# Fitting a minibinder to a clostridial YlbF family regulator

A lone histidine stands out in this helical binding site, amid hydrophobic patches bordered by polar and charged side chains. The target is a YlbF family regulator from Clostridia, possibly just one domain of it, and the binder is a 68-residue minibinder with two helices. Nothing here is measured: all structures and effects are predicted.

Target sequence: MILEKARELGIALSESDEFINMTRTREAMEADTQLMDELNEYNAMQESIARLLTMDGDNQAEIQQMSRDIERLHDELIANETFRAMLEAQAEFQQLMKRVNAIIGMCIGAENRAEETDGGEDDEGGCGGCSGCCANCSGCH

Starting binder: SPASRRAAARLAKAPEPLMRIMRIRMQLEVFSLRRAGLDEEADEVERESLEDMEEFKESMEALIEVLQ

Co-folded model of the target and the binder:
Amino acid sequence: MILEKARELGIALSESDEFINMTRTREAMEADTQLMDELNEYNAMQESIARLLTMDGDNQAEIQQMSRDIERLHDELIANETFRAMLEAQAEFQQLMKRVNAIIGMCIGAENRAEETDGGEDDEGGCGGCSGCCANCSGCH
Amino acid sequence: SPASRRAAARLAKAPEPLMRIMRIRMQLEVFSLRRAGLDEEADEVERESLEDMEEFKESMEALIEVLQ
Repeated sequence: MILEKARELGIALSESDEFINMTRTREAMEADTQLMDELNEYNAMQESIARLLTMDGDNQAEIQQMSRDIERLHDELIANETFRAMLEAQAEFQQLMKRVNAIIGMCIGAENRAEETDGGEDDEGGCGGCSGCCANCSGCH
Repeated sequence: SPASRRAAARLAKAPEPLMRIMRIRMQLEVFSLRRAGLDEEADEVERESLEDMEEFKESMEALIEVLQ
């Protein structure tokens, strides 16, 4: 019964508008060879400047030029409509997953860990009569 | 079930490409914050984003497993 419901949830997620849109935008991004080249270049530049910063200091001009190139590519990427659509679609599906997980957490009591800033002893945040433990103590089963 | 396995196949294609995109999103956001001089905020975004990426990966893997 419970695993059957979990499978139904998984099927529904895979058929959701959020997942379908994320798949479409990812495929559009992957089909855009110029965008994919820019993304790969961005990754390579990030790795190269990180490496240069850990080496000797004789490469200051290279570091400054790479920093300007990374800034230019960053600005081009965030202006690219295909890439922004992918980022937006990914964020929407991630939010859907977070909401599903939060609902499950509320149902099984995981919410009490984030319910207050007070922890420890208080009965509002803790398992009241069991001091955070309910083995054979009162309040929890 | 055939529907369950079909859903697993669709979902199984998502984690690795999405993890790459989530990392790039983090890098772009961190870059913007550091350029604005907001280094503490950039550190927090980086930490939170890495936690979110791991949580997302684990959730997707668990879901795919149950569907198989």

Each trial changes the running best, initially the starting binder, and is compared with it.

## Trial 1: Leu11Lys + Ile21Leu + Phe31Leu

Binder Leu11 touches target Ser14 and Phe19; Ile21 meets target Met29, Met86 and Gln90; Phe31 covers target Ile70, Glu71 and His74. After these changes, does binding go down?

Prediction: Yes, sharply, so they are dropped. Lys11 loses target Ser14, Leu21 loses Gln90 and Leu31 loses Ile70. Thinner packing along the first helix probably explains it, though no single change can be blamed.

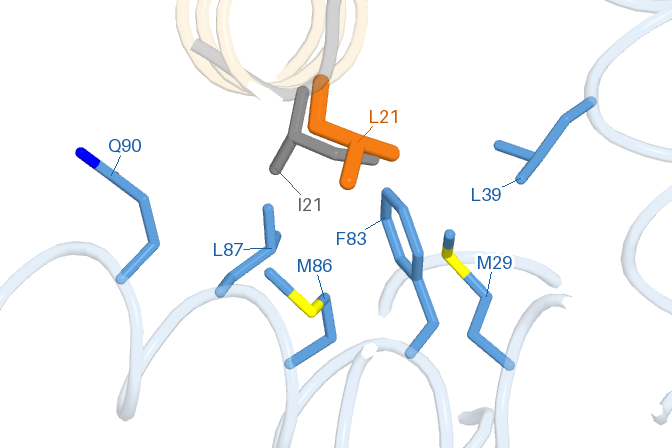
Ile21Leu near target Met29, Met86 and Gln90, with the old side chain gray, the new one orange and target residues blue. The close-ups each come from a single predicted structure, whose polar contacts are dashed; a bond that most other predictions lack is treated as absent in the text.

## Trial 2: Glu65Ala

Binder Glu65, in the second helix, has no steady target contact. Does Glu65Ala affect binding?

Prediction: It doesn't appear to, and the running best stands. Alanine makes no lasting contact either, suggesting that this charge matters little to the interface.

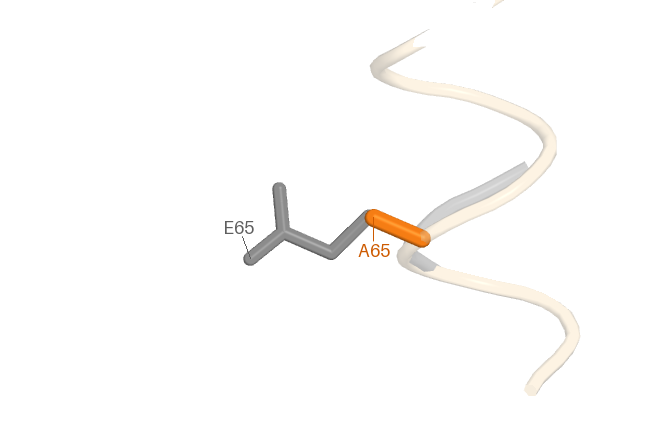
Glu65Ala, with no target residue close enough to draw.

## Trial 3: Leu18Asn + Phe31Arg + Val66Leu

Binder Leu18 touches target Met22 and Gln90, Phe31 covers target Ile70, Glu71 and His74, and Val66 meets target Ala6 and Arg7. Is binding increased, decreased or unchanged?

Prediction: Essentially unchanged, and nothing is kept. Asn18 retains only target Met22, while Leu66 keeps its neighbours but loses a backbone hydrogen bond. Arg31 still lies against target Ile70 and His74, its long stem perhaps standing in for the ring.

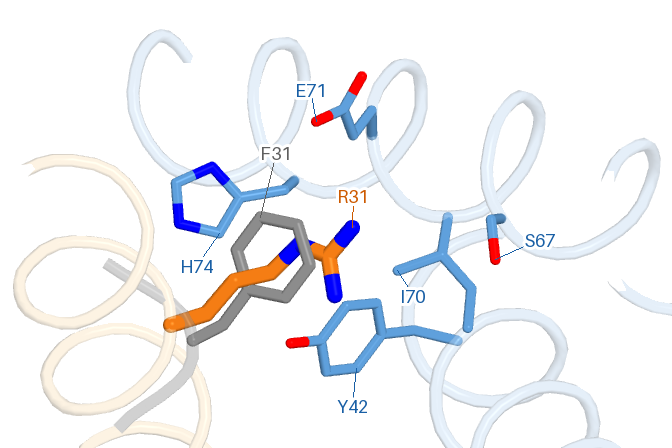
Phe31Arg beside target Ile70, Glu71 and His74.

## Trial 4: Lys57Arg

Binder Lys57, in the second helix, does not steadily reach the target. Briefly: Lys57Arg and binding?

Prediction: No real effect, so lysine stays. Arginine preserves the charge and likewise finds no partner.

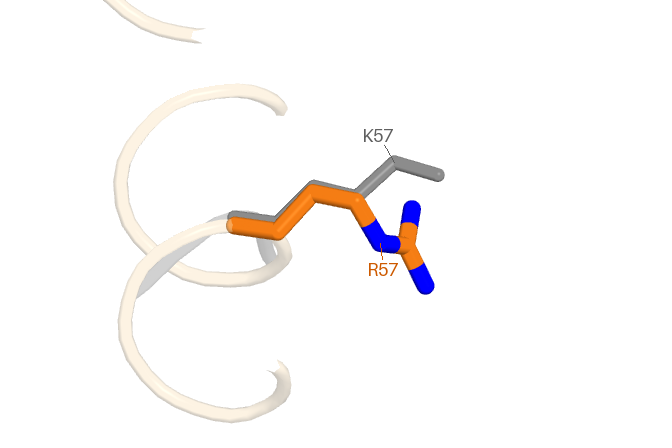
Lys57Arg, with no target residue within drawing range.

## Trial 5: Leu18Pro + Ile24Val + Leu67Ser

Binder Leu18 touches target Met22 and Gln90, Ile24 meets target Leu39 and Phe83, and Leu67 rests on target Arg7 and Gly10. Would this variant bind better or worse than the running best?

Prediction: Far worse, and it is discarded. Val24 adds target Tyr42, but Pro18 loses Gln90 and Ser67 only grazes its old partners. Proline may strain the helix, and serine offers little hydrophobic surface; either could contribute.

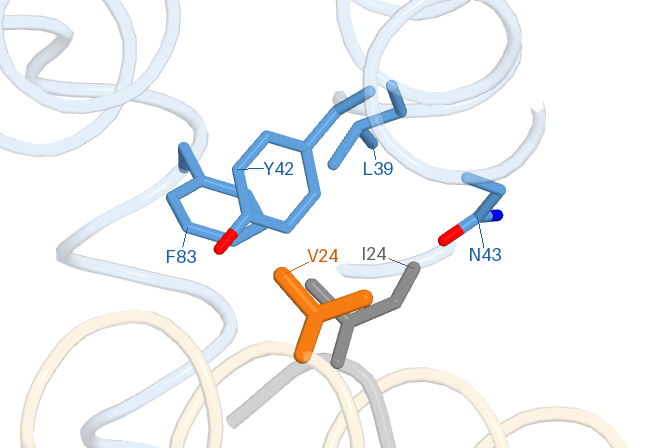
Ile24Val among target Leu39, Tyr42 and Phe83.

## Trial 6: Ala3Pro + Arg20Phe + Ser59Thr

Binder Ala3 grazes target Ile11, Arg20 skims target Asn40 and Asn43, and Ser59 hydrogen-bonds to target Asn101. Do these changes lower binding?

Prediction: No, it rises instead, and all three enter the running best. Pro3 remains marginal, Phe20 settles against target Leu39, Asn40 and Asn43, and Thr59 trades its hydrogen bond for contact with target Met97. Binder Gln27 also gains a hydrogen bond to target Asn43. Broader packing plausibly helps, but the credit cannot be divided.

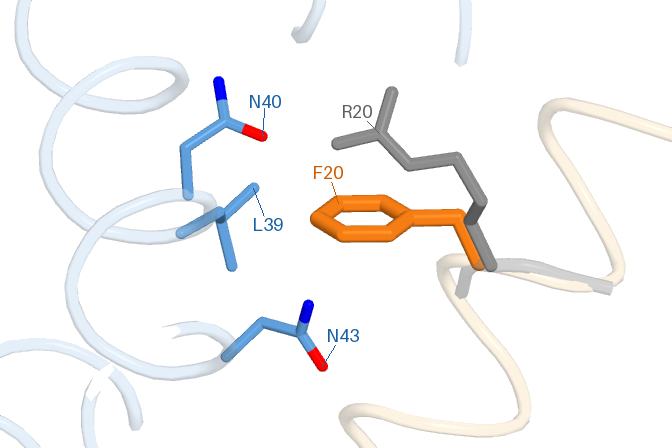
Arg20Phe beside target Leu39, Asn40 and Asn43.

## Trial 7: Glu29Pro

Binder Glu29 sits in the first helix without a steady target contact. Does Glu29Pro affect binding?

Prediction: It seems to: binding weakens, so glutamate stays. Pro29 has no steady partner either, but contacts shift elsewhere, with binder Ile21 losing target Met86 and binder Ile24 losing target Asn43. Lacking a backbone amide hydrogen, proline probably distorts the helix that carries them.

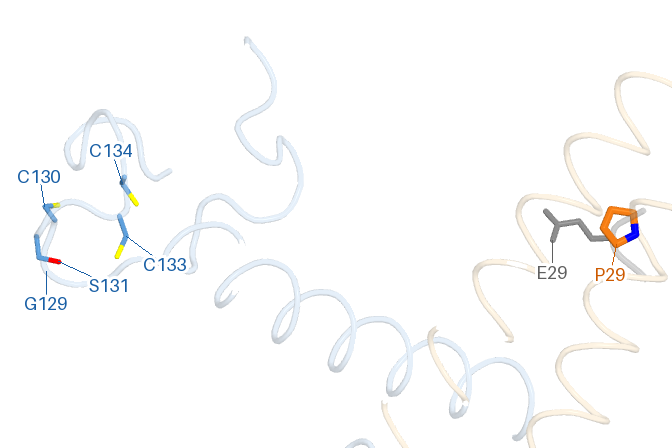
Glu29Pro with target Gly129, Cys130, Ser131, Cys133 and Cys134.

## Trial 8: Leu67Trp

Binder Leu67, near the chain's end, rests on target Arg7 and Gly10. Does Leu67Trp increase binding, decrease it or leave it unchanged?

Prediction: Binding is decreased, and leucine stays. Trp67 reaches target Ser14 and makes a backbone hydrogen bond with Arg7, but the binder shifts, and its Arg10 and Leu11 both lose target Ser14. The bulky ring seems to crowd out the neighbouring helix.

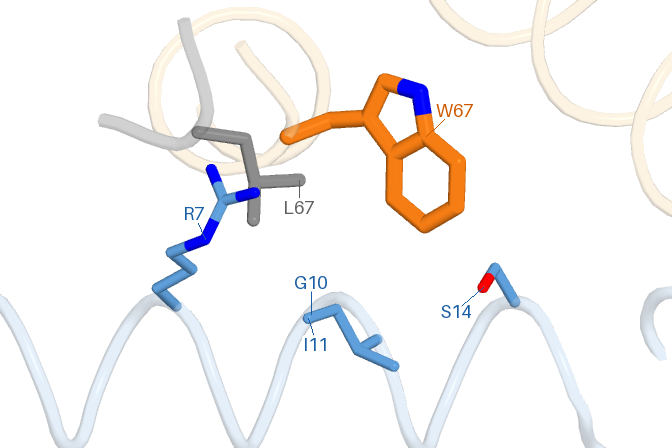
Leu67Trp near target Arg7, Gly10, Ile11 and Ser14.

## Trial 9: Leu18Ala + Leu63Phe + Glu65Ala

Binder Leu18 touches target Met22 and Gln90, Leu63 now only brushes target Ala6, Gly10 and Leu13, and Glu65 has no steady partner. In short, what happens to binding?

Prediction: It improves, and all three are carried forward. Phe63 lies against target Leu9, Gly10 and Leu13, plausibly filling the space that glycine leaves open. Ala18 makes a backbone hydrogen bond with target Gln90, while Ala65 stays clear. Since Glu65Ala alone was neutral, the other two are the likelier contributors.

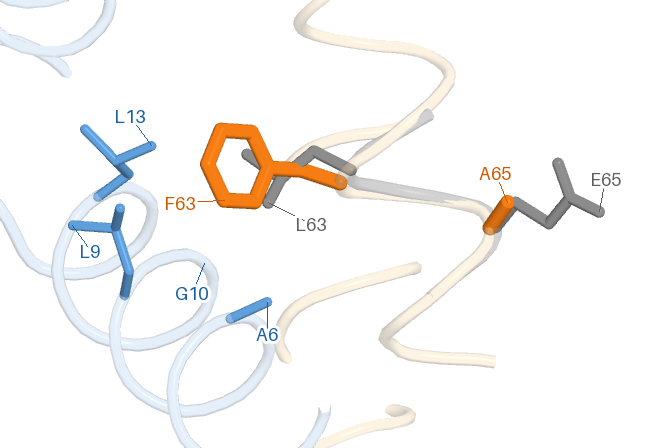
Leu63Phe and Glu65Ala, with target Ala6, Leu9, Gly10 and Leu13.

## Trial 10: Phe31Trp + Arg35Phe + Phe56Leu

Binder Phe31 covers target Ile70, Glu71 and His74; Arg35 forms salt bridges with target Glu71 and Asp75; Phe56 meets target Phe93 and Gln94. Would this variant bind better or worse than the running best?

Prediction: Neither; it is about the same and is not kept. Trp31 spreads to target Ile49 and Ser67 and hydrogen-bonds to Glu71. Phe35 cannot form salt bridges, and Leu56 moves to target Met97. Gains and losses may cancel.

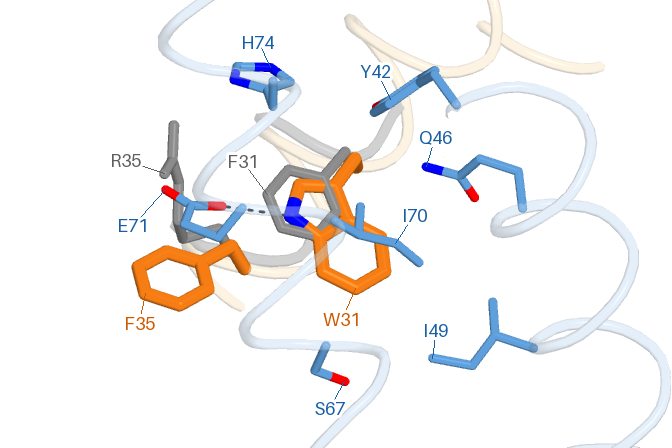
Phe31Trp and Arg35Phe near target Ile49, Ser67, Ile70, Glu71 and His74.

## Trial 11: Lys13Arg + Ile21Pro + Leu28Phe

Binder Lys13 grazes target Arg26, and Ile21 meets target Met29 and Gln90. Leu28 nestles among target Tyr42, His74, Leu77, Ile78 and Phe83. After these changes, does binding fall?

Prediction: Yes, steeply, and the running best stands. Arg13 remains peripheral, Pro21 exchanges target Met29 for Met86, and Phe28 loses target Phe83 and a backbone hydrogen bond with His74. A proline within the helix and an oversized ring are both plausible causes.

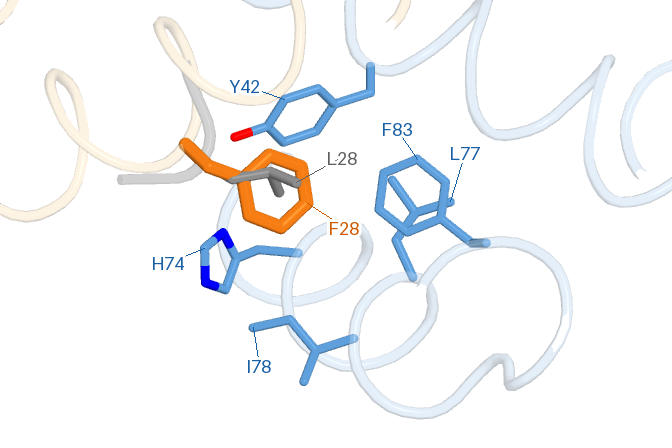
Leu28Phe among target Tyr42, His74, Leu77, Ile78 and Phe83.

## Trial 12: Arg10Lys + Leu28Met + Asp52Glu

Binder Arg10 hydrogen-bonds to target Ser14 and pairs with Glu15, Leu28 fills the pocket beside target His74, and Asp52 pairs with target Lys98. Do these changes affect binding?

Prediction: They don't appear to, and none is kept. Lys10 gives up the polar links but touches target Ser14 and Phe19, and Glu52 preserves its salt bridge. Met28 loses the backbone hydrogen bond yet touches the whole pocket, suggesting that a flexible hydrophobic chain suffices.

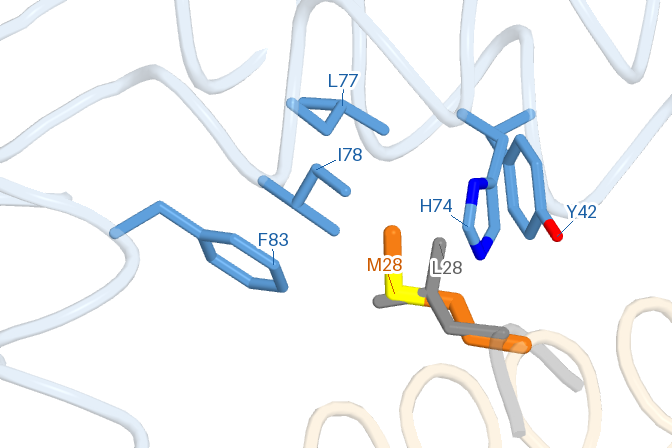
Leu28Met among target Tyr42, His74, Leu77, Ile78 and Phe83.

## Trial 13: Ala14Met + Leu28Asn + Val66Leu

Binder Ala14 touches target Phe19, Leu28 occupies the pocket beside target His74, and Val66 meets target Ala6 and Arg7. Is binding increased, decreased or unchanged?

Prediction: Greatly decreased, so the set is dropped. Met14 adds target Met22 and Phe93, and Leu66 keeps valine's contacts. Asn28 hydrogen-bonds to target His74 but abandons the hydrophobic walls. That vacancy is the likeliest cause, although it is not tested alone.

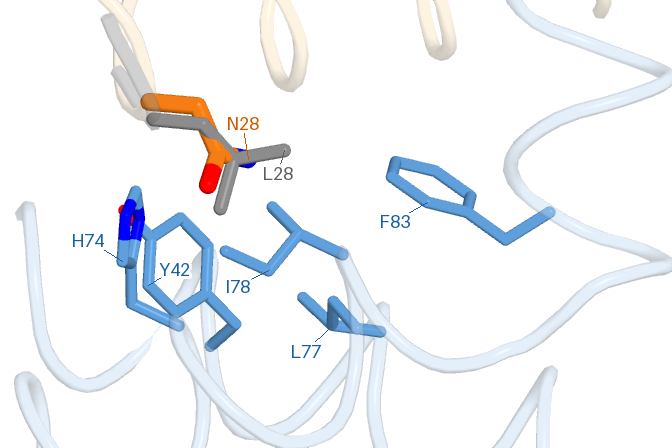
Leu28Asn near target Tyr42, His74, Leu77, Ile78 and Phe83.

## Trial 14: Val66Ile

Binder Val66 touches target Ala6 and Arg7, with a backbone hydrogen bond to the latter. Briefly: Val66Ile and binding?

Prediction: No appreciable effect, so valine stays. Ile66 loses target Ala6 but holds Arg7 as before; this edge apparently tolerates a similar hydrophobic residue.

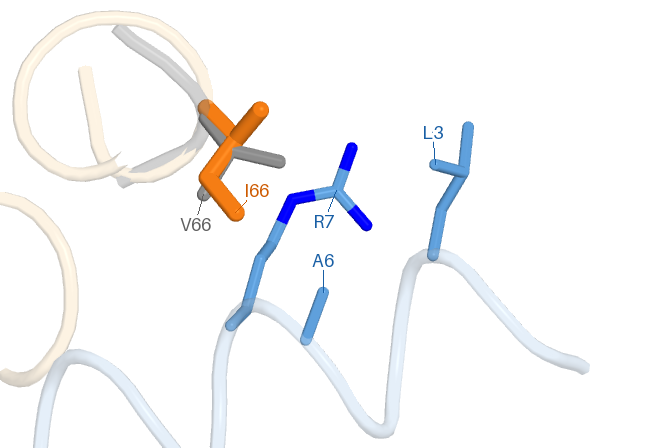
Val66Ile beside target Leu3, Ala6 and Arg7.

## Trial 15: Leu38Arg

Binder Leu38 lies in the loop between the helices, without a steady target contact. Would Leu38Arg bind better or worse than the running best?

Prediction: Neither, and leucine stays. Arg38 finds no partner, so its charge probably just faces solvent.

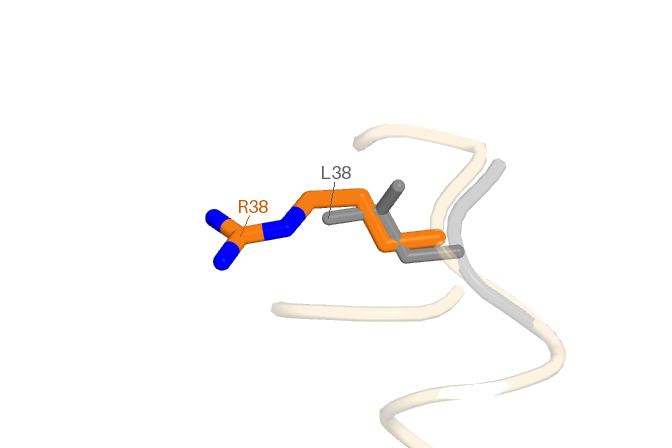
Leu38Arg, with no target residue near enough to show.

## Trial 16: Ala7Leu + Gln27Leu + Val66Gln

Binder Ala7 touches target Ile11, Gln27 hydrogen-bonds to target Asn43 and touches Gln46, and Val66 meets target Ala6 and Arg7. Does binding go down?

Prediction: Yes, by a wide margin, and the changes are discarded. Leu7 keeps target Ile11, Leu27 loses the hydrogen bond, and Gln66 only brushes target Leu3 and Ala6. Binder Arg10 also loses target Ser14 and Glu15, perhaps displaced by the larger Leu7. The damage may be shared.

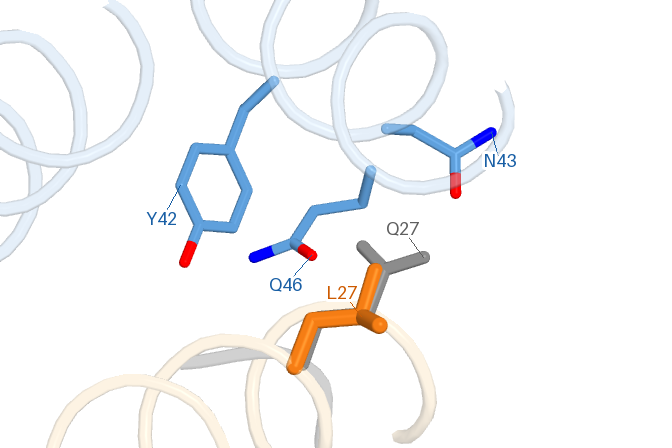
Gln27Leu beside target Tyr42, Asn43 and Gln46.

## Trial 17: Pro15Leu

Binder Pro15, in the first helix, has no steady target contact. Does Pro15Leu affect binding?

Prediction: It seems to: binding improves, and the change is kept. Leu15 has no steady partner either, and nearby contacts are both gained and lost, so they do not explain the result. Removing proline may let the helix sit more comfortably.

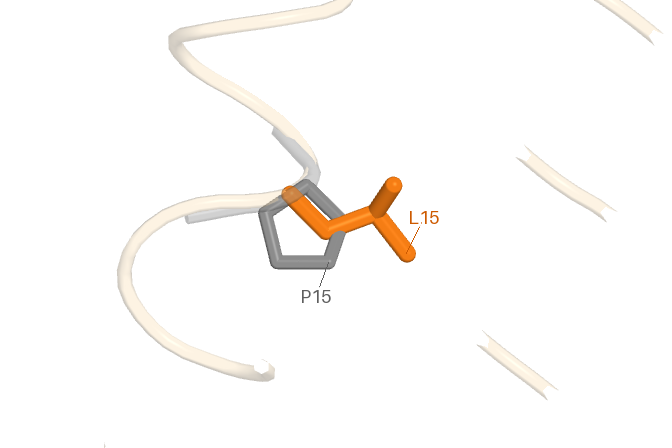
Pro15Leu, with no target residue close enough to draw.

## What the target wants

The overall best carries Ala3Pro + Pro15Leu + Leu18Ala + Arg20Phe + Ser59Thr + Leu63Phe + Glu65Ala. It is predicted, with a confidently modelled interface, to bind far better than the start.

Final binder: SPPSRRAAARLAKALEPAMFIMRIRMQLEVFSLRRAGLDEEADEVERESLEDMEEFKETMEAFIAVLQ

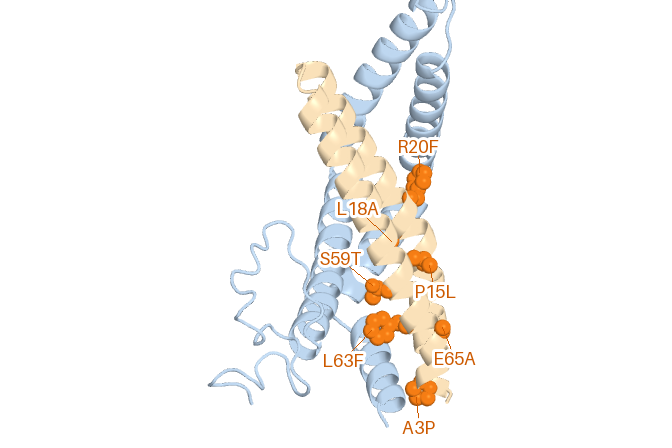
The whole final complex, target pale blue and binder pale orange, with side chains that differ from the start as orange spheres.

The predictions favor a hydrophobic ridge on the binder's first helix: Phe20 against target Leu39, Ile21 against Met29 and Met86, Ile24 against Phe83, and leucine or methionine at 28 beside Tyr42 and His74. Binder Ala7, Leu11 and Ala14 cover target Ile11 and Phe19, while position 31 appears to accept several large side chains.

On the second helix, they favor binder Phe63 over target Gly10, moderately sized hydrophobic residues at 66 and 67, and Phe56 and Met60 against target Phe93 and Met97. Polar links complete the modelled interface: binder Arg10 to target Ser14, Arg25 to Gln90, Gln27 to Asn43, Ser32 to His74, Arg35 to Glu71, Asp52 to Lys98 and Thr59 to Asn101.

They disfavor proline at binder positions 15 and 29 and tryptophan at 67. Less certainly, because those changes came in groups, they also disfavor proline at 18 or 21, phenylalanine at 28, and polar residues at 11, 28, 66 or 67.